# Mutations in a minibinder against a phage ABA sandwich domain-containing protein

The target is a phage ABA sandwich domain-containing protein from the Bacillus cereus group.

Target sequence: MDTLSICNETVNHQVATEVLGWEFNSEEGCYYEVTCGAKSRVMEKHDWNPIENLNQSWKVIEHFKKKGFTYNLVEVTKELVEFLELEIIGLGDTLCRIYKETGEFFIFDSHESVANTPMQAICLTGIQVARGEVSHEHEDRNNE

Starting binder sequence: MSPKEKKEVGQRLGKIAEELIDRYFEIEAEEPGSEEGEEVFAQAKELARFLKKEFKIDFLQVVLRRLQ

The predicted pose of the binder on its target:
Amino acid sequence: MDTLSICNETVNHQVATEVLGWEFNSEEGCYYEVTCGAKSRVMEKHDWNPIENLNQSWKVIEHFKKKGFTYNLVEVTKELVEFLELEIIGLGDTLCRIYKETGEFFIFDSHESVANTPMQAICLTGIQVARGEVSHEHEDRNNE
Amino acid sequence: MSPKEKKEVGQRLGKIAEELIDRYFEIEAEEPGSEEGEEVFAQAKELARFLKKEFKIDFLQVVLRRLQ
């Protein structure tokens, strides 16, 4: 198993558990969604590959839209390379941004990722947004 | 500088950065790759970087708006 395969499996799992809130049952090899105390099998692990399946990665976008976020999904151009100080090999890659306005001028609750494919950019961005929400919950402790 | 005064200064500088970015794209549309456009973009980028660092202002949305 090469390094890319391990990273993809990790990202797929992180999307399921950290973004979508699914629970994994290792004995059955499947994910469950818990709603109002009831569990529903929603996906077999071997069928779950959002990093290569746009329909599945789009669940990340839908999840955050329900939370009041919106998104950009754009091709990386020369302006973005310069503005974000990306390496030139990033031309033609995909930038995904998932963001929500804070009510203050040009201050956003936002996360962005650049990746080779739209699916990868969506997945990585979604994981960042989910982790940002957890970090926000711990902010009070850091101010002690 | 008070937090209110700093916020107001950031907003004024942010409007200047927004205008520079918009100006860049206007120049680029008429004369792609021009020296004038490159200079305007460099100025906008430096101001936007300063605003992000000192005021947490993010101009990425302005750039993305013009690219979409």
């Amino acid at each position: 198993m090469d390094t890319l395969s391990i990273c993809n499996e990790t990202v797929n799992h992180q999307v399921a558990t950290e973004v979508l809130g699914w629970e994994f049952n290792s004995e059955e090899g499947c994910y469950y969604e818990v709603t109002c105390g009831a569990k529903s099998r929603v996906m077999e692990k071997h069928d779950w590959n959002p990093i290569e399946n746009l329909n599945q990665s789009w669940k990340v976008i839908e999840h955050f839209k329900k939370k009041g976020f919106t998104y950009n999904l754009v091709e990386v151009t020369k302006e973005l390379v310069e503005f974000l100080e990306l390496e030139i090999i990033g031309l033609g890659d995909t930038l995904c941004r998932i963001y929500k306005e804070t009510g203050e001028f040009f201050i956003f609750d936002s996360h962005e990722s650049v990746a080779n494919t739209p699916m990868q950019a969506i997945c990585l961005t979604g994981i960042q947004v989910a982790r940002g929400e957890v970090s926000h919950e711990h902010e009070d402790r850091n101010n002690e | 500088m008070s937090p209110k005064e700093k916020k107001e200064v950031g907003q004024r500088l942010g409007k200047i950065a927004e205008e520079l970015i918009d100006r860049y794209f206007e120049i680029e549309a008429e004369e792609p790759g021009s020296e004038e456009g490159e200079e305007v973009f460099a100025q906008a980028k430096e101001l936007a970087r300063f605003l992000k660092k000192e005021f947490k202002i993010d101009f990425l949305q302005v750039v993305l708006r013009r690219l979409q």

All structures and outcomes here come from computational prediction rather than laboratory measurement.

## Trial 1: Asp58His

Binder loop residue Asp58 forms a salt bridge with target Arg97 and a backbone hydrogen bond with target Phe106. Histidine here is computed to be strongly unfavorable, so the starting design stays. The variant has no reliable pose, probably because histidine lacks the negative charge that pairs with Arg97.

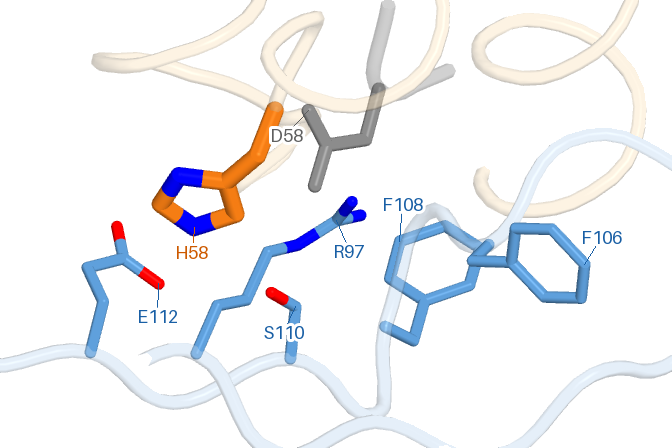
Asp58His, with the old side chain gray, the new one orange, and target residues, including Arg97, Phe106 and Glu112, blue. Only one of the repeated predictions is pictured each time, with dashes for its possible hydrogen bonds; the discussion ignores those that don't recur across predictions.

## Trial 2: Arg49Lys and Lys56Phe

Arg49, in binder helix 2, pairs with target Glu85, while loop residue Lys56 grazes target Phe106 and Ile107. The combination is computed to be favorable and is kept. Lys49 preserves the salt bridge, and Phe56 remains peripheral. Binder Lys45 gains contacts with target Glu82 and Glu85, and binder Ile57 shifts from target Phe106 to Phe105, suggesting an indirect benefit.

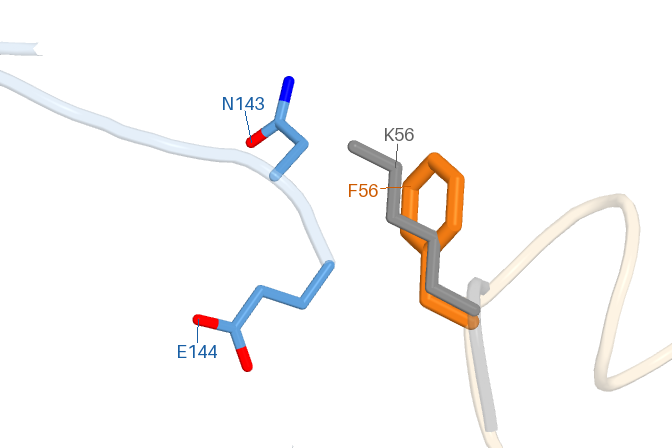
Lys56Phe with target Asn143 and Glu144.

## Trial 3: Leu60Met

Leu60, in binder helix 3, nestles among target Phe83, Leu84, Arg97 and Glu112. Methionine is computed to be unfavorable and is dropped. It loses the Phe83 contact, and salt bridges to target Lys78 and Glu85 disappear elsewhere. Branched leucine may fit this site better than a flexible, linear chain.

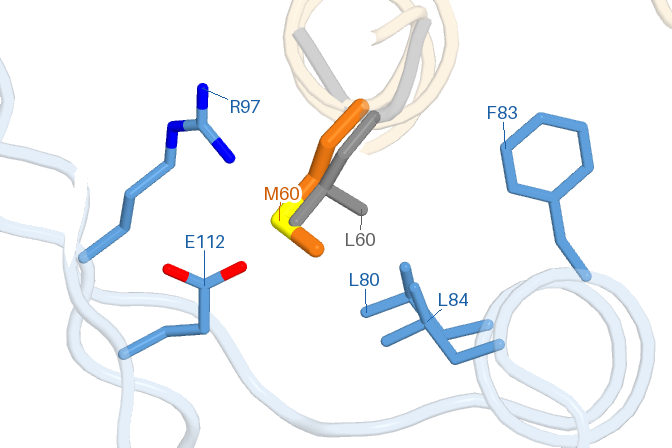
Leu60Met with target Phe83, Leu84, Arg97 and Glu112.

## Trial 4: Lys49Arg and Ile57Tyr

Binder Lys49 pairs with target Glu85, and loop residue Ile57 rests on target Phe105. These mutations are computed to be favorable, giving the best design so far. The restored arginine keeps the salt bridge, while Tyr57 spans target Phe105, Phe106 and Ile107. Broader coverage of this hydrophobic loop plausibly helps, although neither mutation is tested alone.

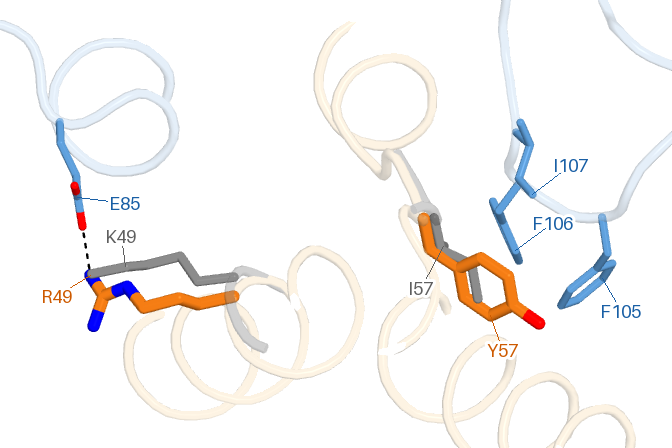
Ile57Tyr and Lys49Arg with target Glu85, Phe105, Phe106 and Ile107.

## Trial 5: Phe41Tyr and Val63Phe

Phe41, in binder helix 2, lies against target Glu79, Glu82 and Phe83; Val63, in binder helix 3, also touches Phe83. The computed effect is strongly unfavorable, and both are discarded. Tyr41 hydrogen-bonds to the target backbone, and Phe63 extends to target Glu79 and Leu80. Binder Phe25 and Glu28 lose contacts, so the added bulk may displace helix 1.

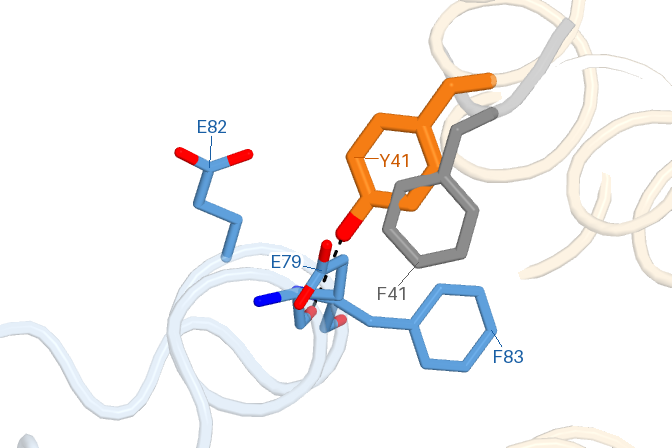
Phe41Tyr with target Glu79, Glu82 and Phe83.

## Trial 6: Phe41Lys

Lysine replaces the binder ring that covers target Glu79, Glu82 and Phe83. This is computed to be highly unfavorable and is not kept. No dependable complex emerges, suggesting that a positive charge near the glutamates cannot replace aromatic packing.

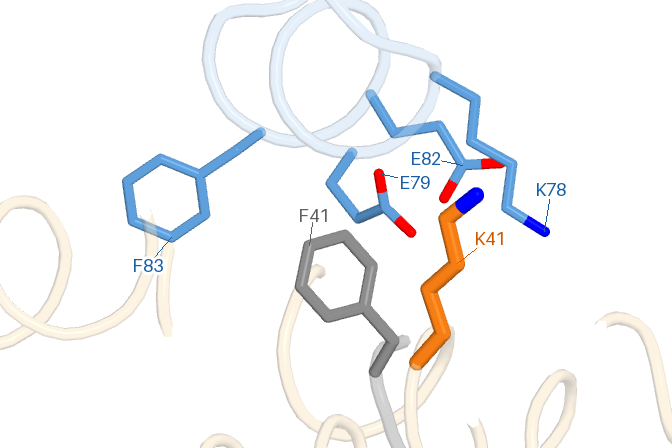
Phe41Lys laid onto the earlier design's pose, with target Glu79, Glu82 and Phe83.

## Trial 7: Leu60Asn

Binder Leu60, which contacts target Phe83, Leu84, Arg97 and Glu112, becomes a polar amide. The change is computed to be very unfavorable, so leucine stays. Asn60 still touches Leu84 and hydrogen-bonds to Glu112, but loses Phe83 and Arg97. As with methionine, poorer packing is the likely cost.

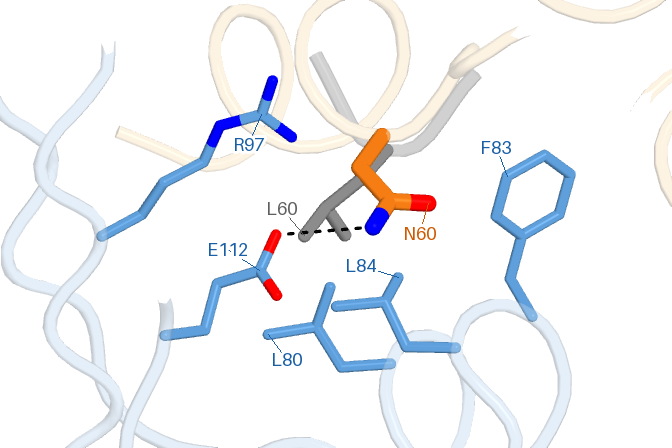
Leu60Asn with target Phe83, Leu84, Arg97 and Glu112.

## Trial 8: Phe25His and Gly33Tyr

Phe25, in binder helix 1, leans on target Glu79, and loop residue Gly33 just brushes target Lys78. Together the mutations are computed to be strongly unfavorable and are dropped. The binder's placement becomes uncertain; either reduced packing or lost glycine flexibility could be responsible.

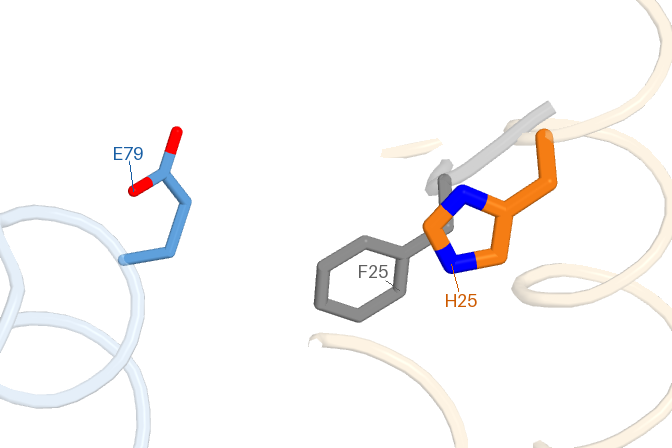
Phe25His with target Glu79.

## Trial 9: Gly33Asp and Leu64Glu

Binder Gly33 skirts target Lys78, whereas Leu64, in binder helix 3, sits among target Asn72, Leu80, Leu95 and Arg97. The acidic pair is computed to be highly unfavorable and is rejected. No reliable pose results. Burying a charge beside the target leucines is a plausible cause, though Asp33 may contribute.

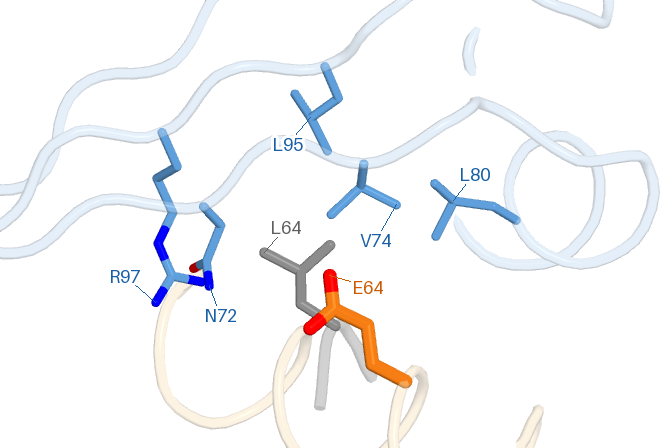
Leu64Glu with target Asn72, Leu80, Leu95 and Arg97.

## Trial 10: Gln11Tyr and Val63Phe

Gln11, in binder helix 1, touches target Phe105, and binder Val63 meets target Phe83. The computed outcome is unfavorable, so neither mutation is retained. Tyr11 keeps the Phe105 contact, but binder Tyr57 loses it. Phe63 again reaches target Glu79 and Leu80 as binder Phe25 and Glu28 lose contacts, which suggests crowding without isolating it.

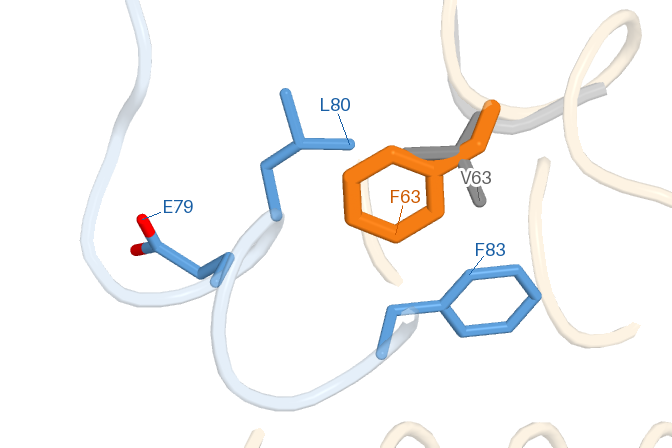
Val63Phe with target Glu79, Leu80 and Phe83.

## Trial 11: Asp58Gln and Phe59Tyr

In the binder loop, Asp58 pairs with target Arg97 and Phe59 rests against target Phe106. The double mutation is computed to be very unfavorable and is discarded. The complex cannot be modelled confidently. Losing the negative charge would fit the Asp58His result, although the added tyrosine hydroxyl may also matter.

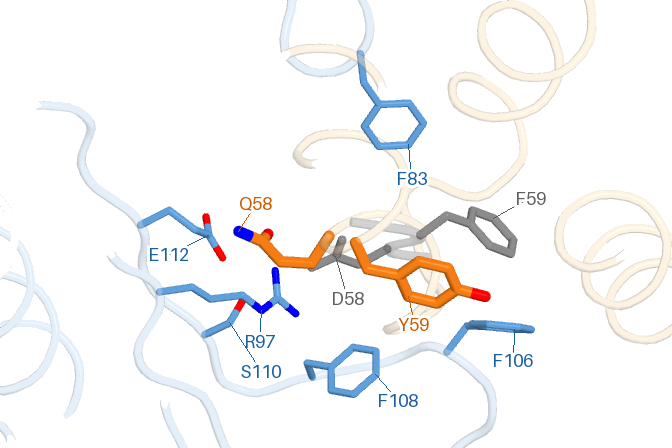
Asp58Gln and Phe59Tyr laid onto the earlier design's pose, with target Arg97, Phe106 and Phe108.

## Trial 12: Glu38Pro

Glu38, in binder helix 2, makes no consistent contact with the target. Proline is computed to be favorable and joins the best design so far. It makes no lasting contact either, while binder Val62 regains target Phe106 and binder Tyr57 loses target Ile107. These contacts do not explain the gain; proline might stiffen the beginning of the helix.

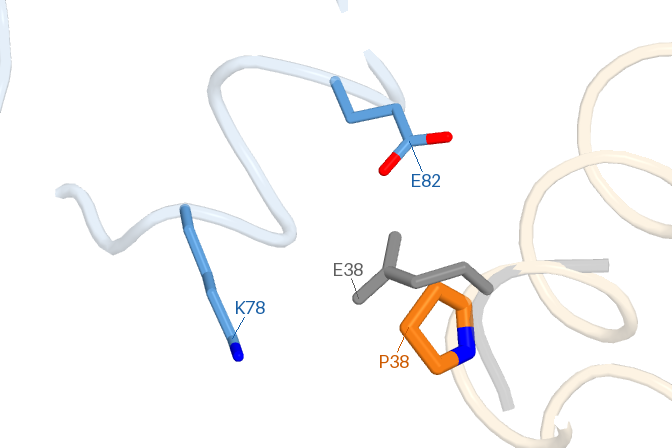
Glu38Pro with target Lys78 and Glu82.

## Trial 13: Lys45Ser

Lys45, in binder helix 2, lies along target Glu82 and Phe83. Shortening it to serine is computed to be strongly unfavorable, so lysine remains. The pose becomes unreliable, perhaps because serine offers neither a long chain for packing nor a positive charge near the target's glutamates.

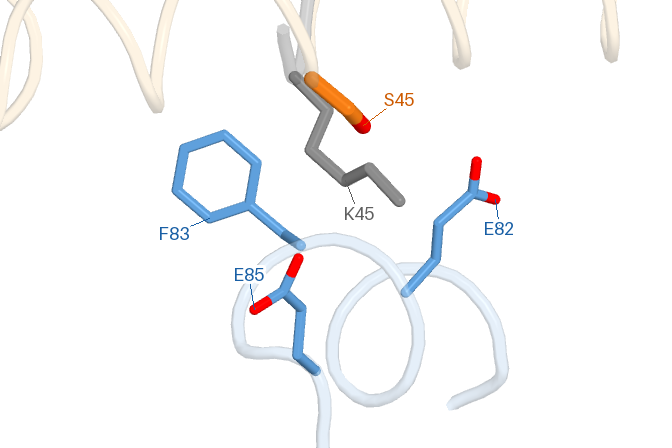
Lys45Ser laid onto the earlier design's pose, with target Glu82, Phe83 and Glu85.

## Trial 14: Val63Lys

Binder Val63 makes a compact hydrophobic contact with target Phe83. Lysine is computed to be highly unfavorable and is rejected. No convincing pose is found. Taken with the phenylalanine trials, this suggests a snug site suited to a small nonpolar residue.

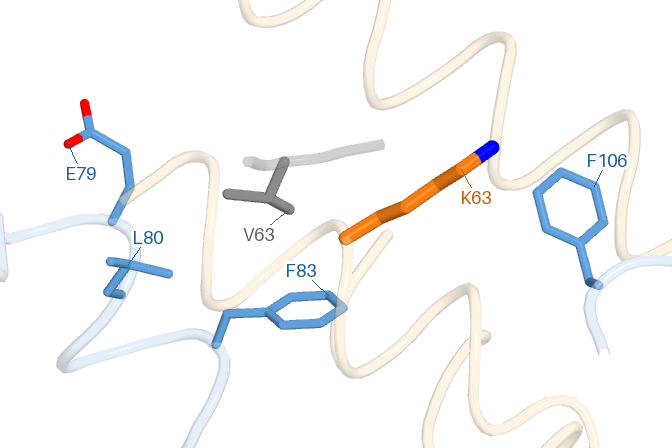
Val63Lys laid onto the earlier design's pose, with target Glu79, Leu80 and Phe83.

## Trial 15: Ile21Met and Leu64Ala

Ile21, in binder helix 1, touches target Phe83, and binder Leu64 fills the space by target Leu80 and Leu95. The computed result is very unfavorable, and both mutations are dropped. Placement is again uncertain. Alanine, like glutamate earlier, probably sacrifices hydrophobic packing, but the methionine's effect cannot be separated.

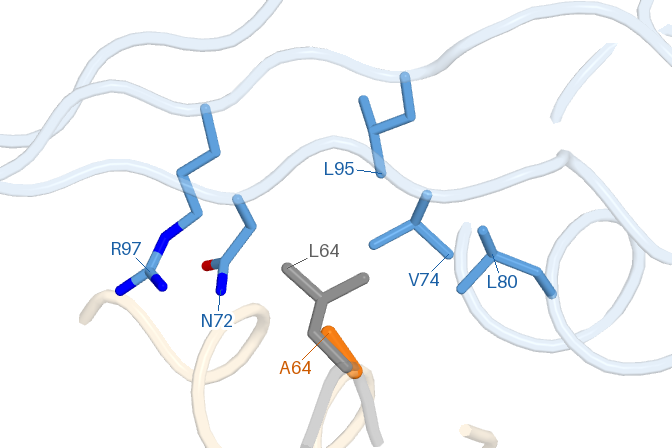
Leu64Ala with target Asn72, Leu80, Leu95 and Arg97.

## Trial 16: Leu60Lys and Leu67Gln

Along binder helix 3, Leu60 contacts target Phe83, Leu84, Arg97 and Glu112, and Leu67 contacts target Leu80. Replacing both is computed to be strongly unfavorable, so the leucines stay. The variant lacks a dependable pose, plausibly because polar groups now face a largely hydrophobic surface.

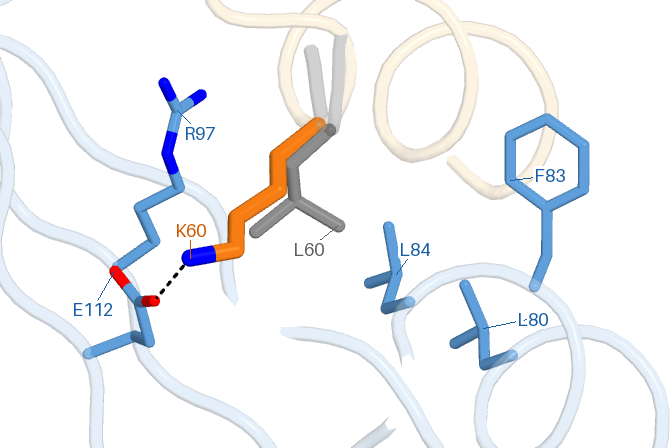
Leu60Lys with target Phe83, Leu84, Arg97 and Glu112.

## Trial 17: Gly14Phe and Phe59Lys

Gly14, in binder helix 1, scarcely reaches target Phe105 and Phe106, while binder Phe59 lies against Phe106. This pair is computed to be highly unfavorable and is not adopted. No reliable complex is predicted. Phe14 may crowd the target rings, and Lys59 may deprive them of an aromatic partner.

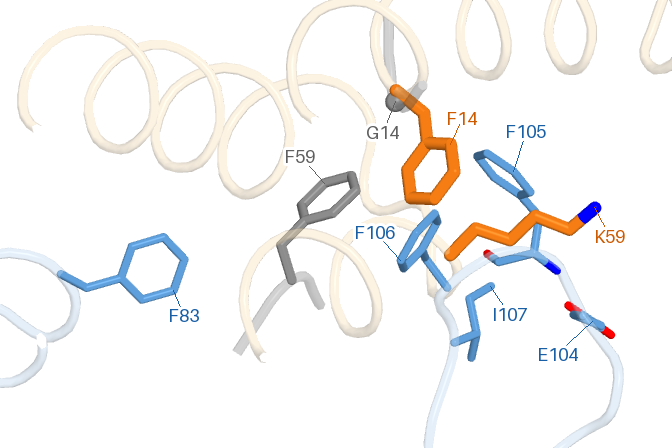
Phe59Lys and Gly14Phe laid onto the earlier design's pose, with target Phe105 and Phe106.

## The best design

The best design carries Glu38Pro, Lys56Phe and Ile57Tyr, and is computed to be far more favorable than the start, with a confidently predicted interface.

Final sequence: MSPKEKKEVGQRLGKIAEELIDRYFEIEAEEPGSEEGPEVFAQAKELARFLKKEFFYDFLQVVLRRLQ

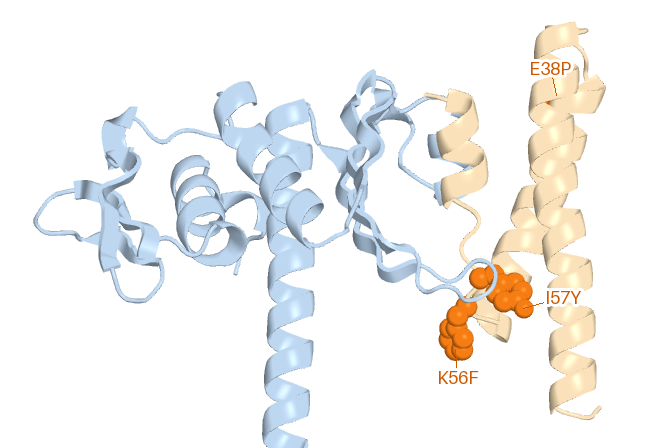
The final complex, with the target pale blue, the binder pale orange, and side chains that differ from the start as orange spheres.

## What the target wants

The predictions favor nonpolar packing around target Leu80, Phe83 and Leu84. Single mutations support aromatic Phe41, long-chained Lys45, branched Leu60 and compact Val63 on the binder; paired mutations also point to Leu64 and Leu67. At target Phe105 and Phe106, the favored designs present aromatic Tyr57 and Phe59.

Complementary charges complete the modelled interface: binder Asp58 pairs with target Arg97, binder Glu28 with target Lys78, and arginine or lysine at binder position 49 with target Glu85.

On the binder, the predictions argue against removing the charge at 58, shortening 45, placing polar residues at 41, 60, 63 or 64 and, less certainly, adding bulk at 14 or 63.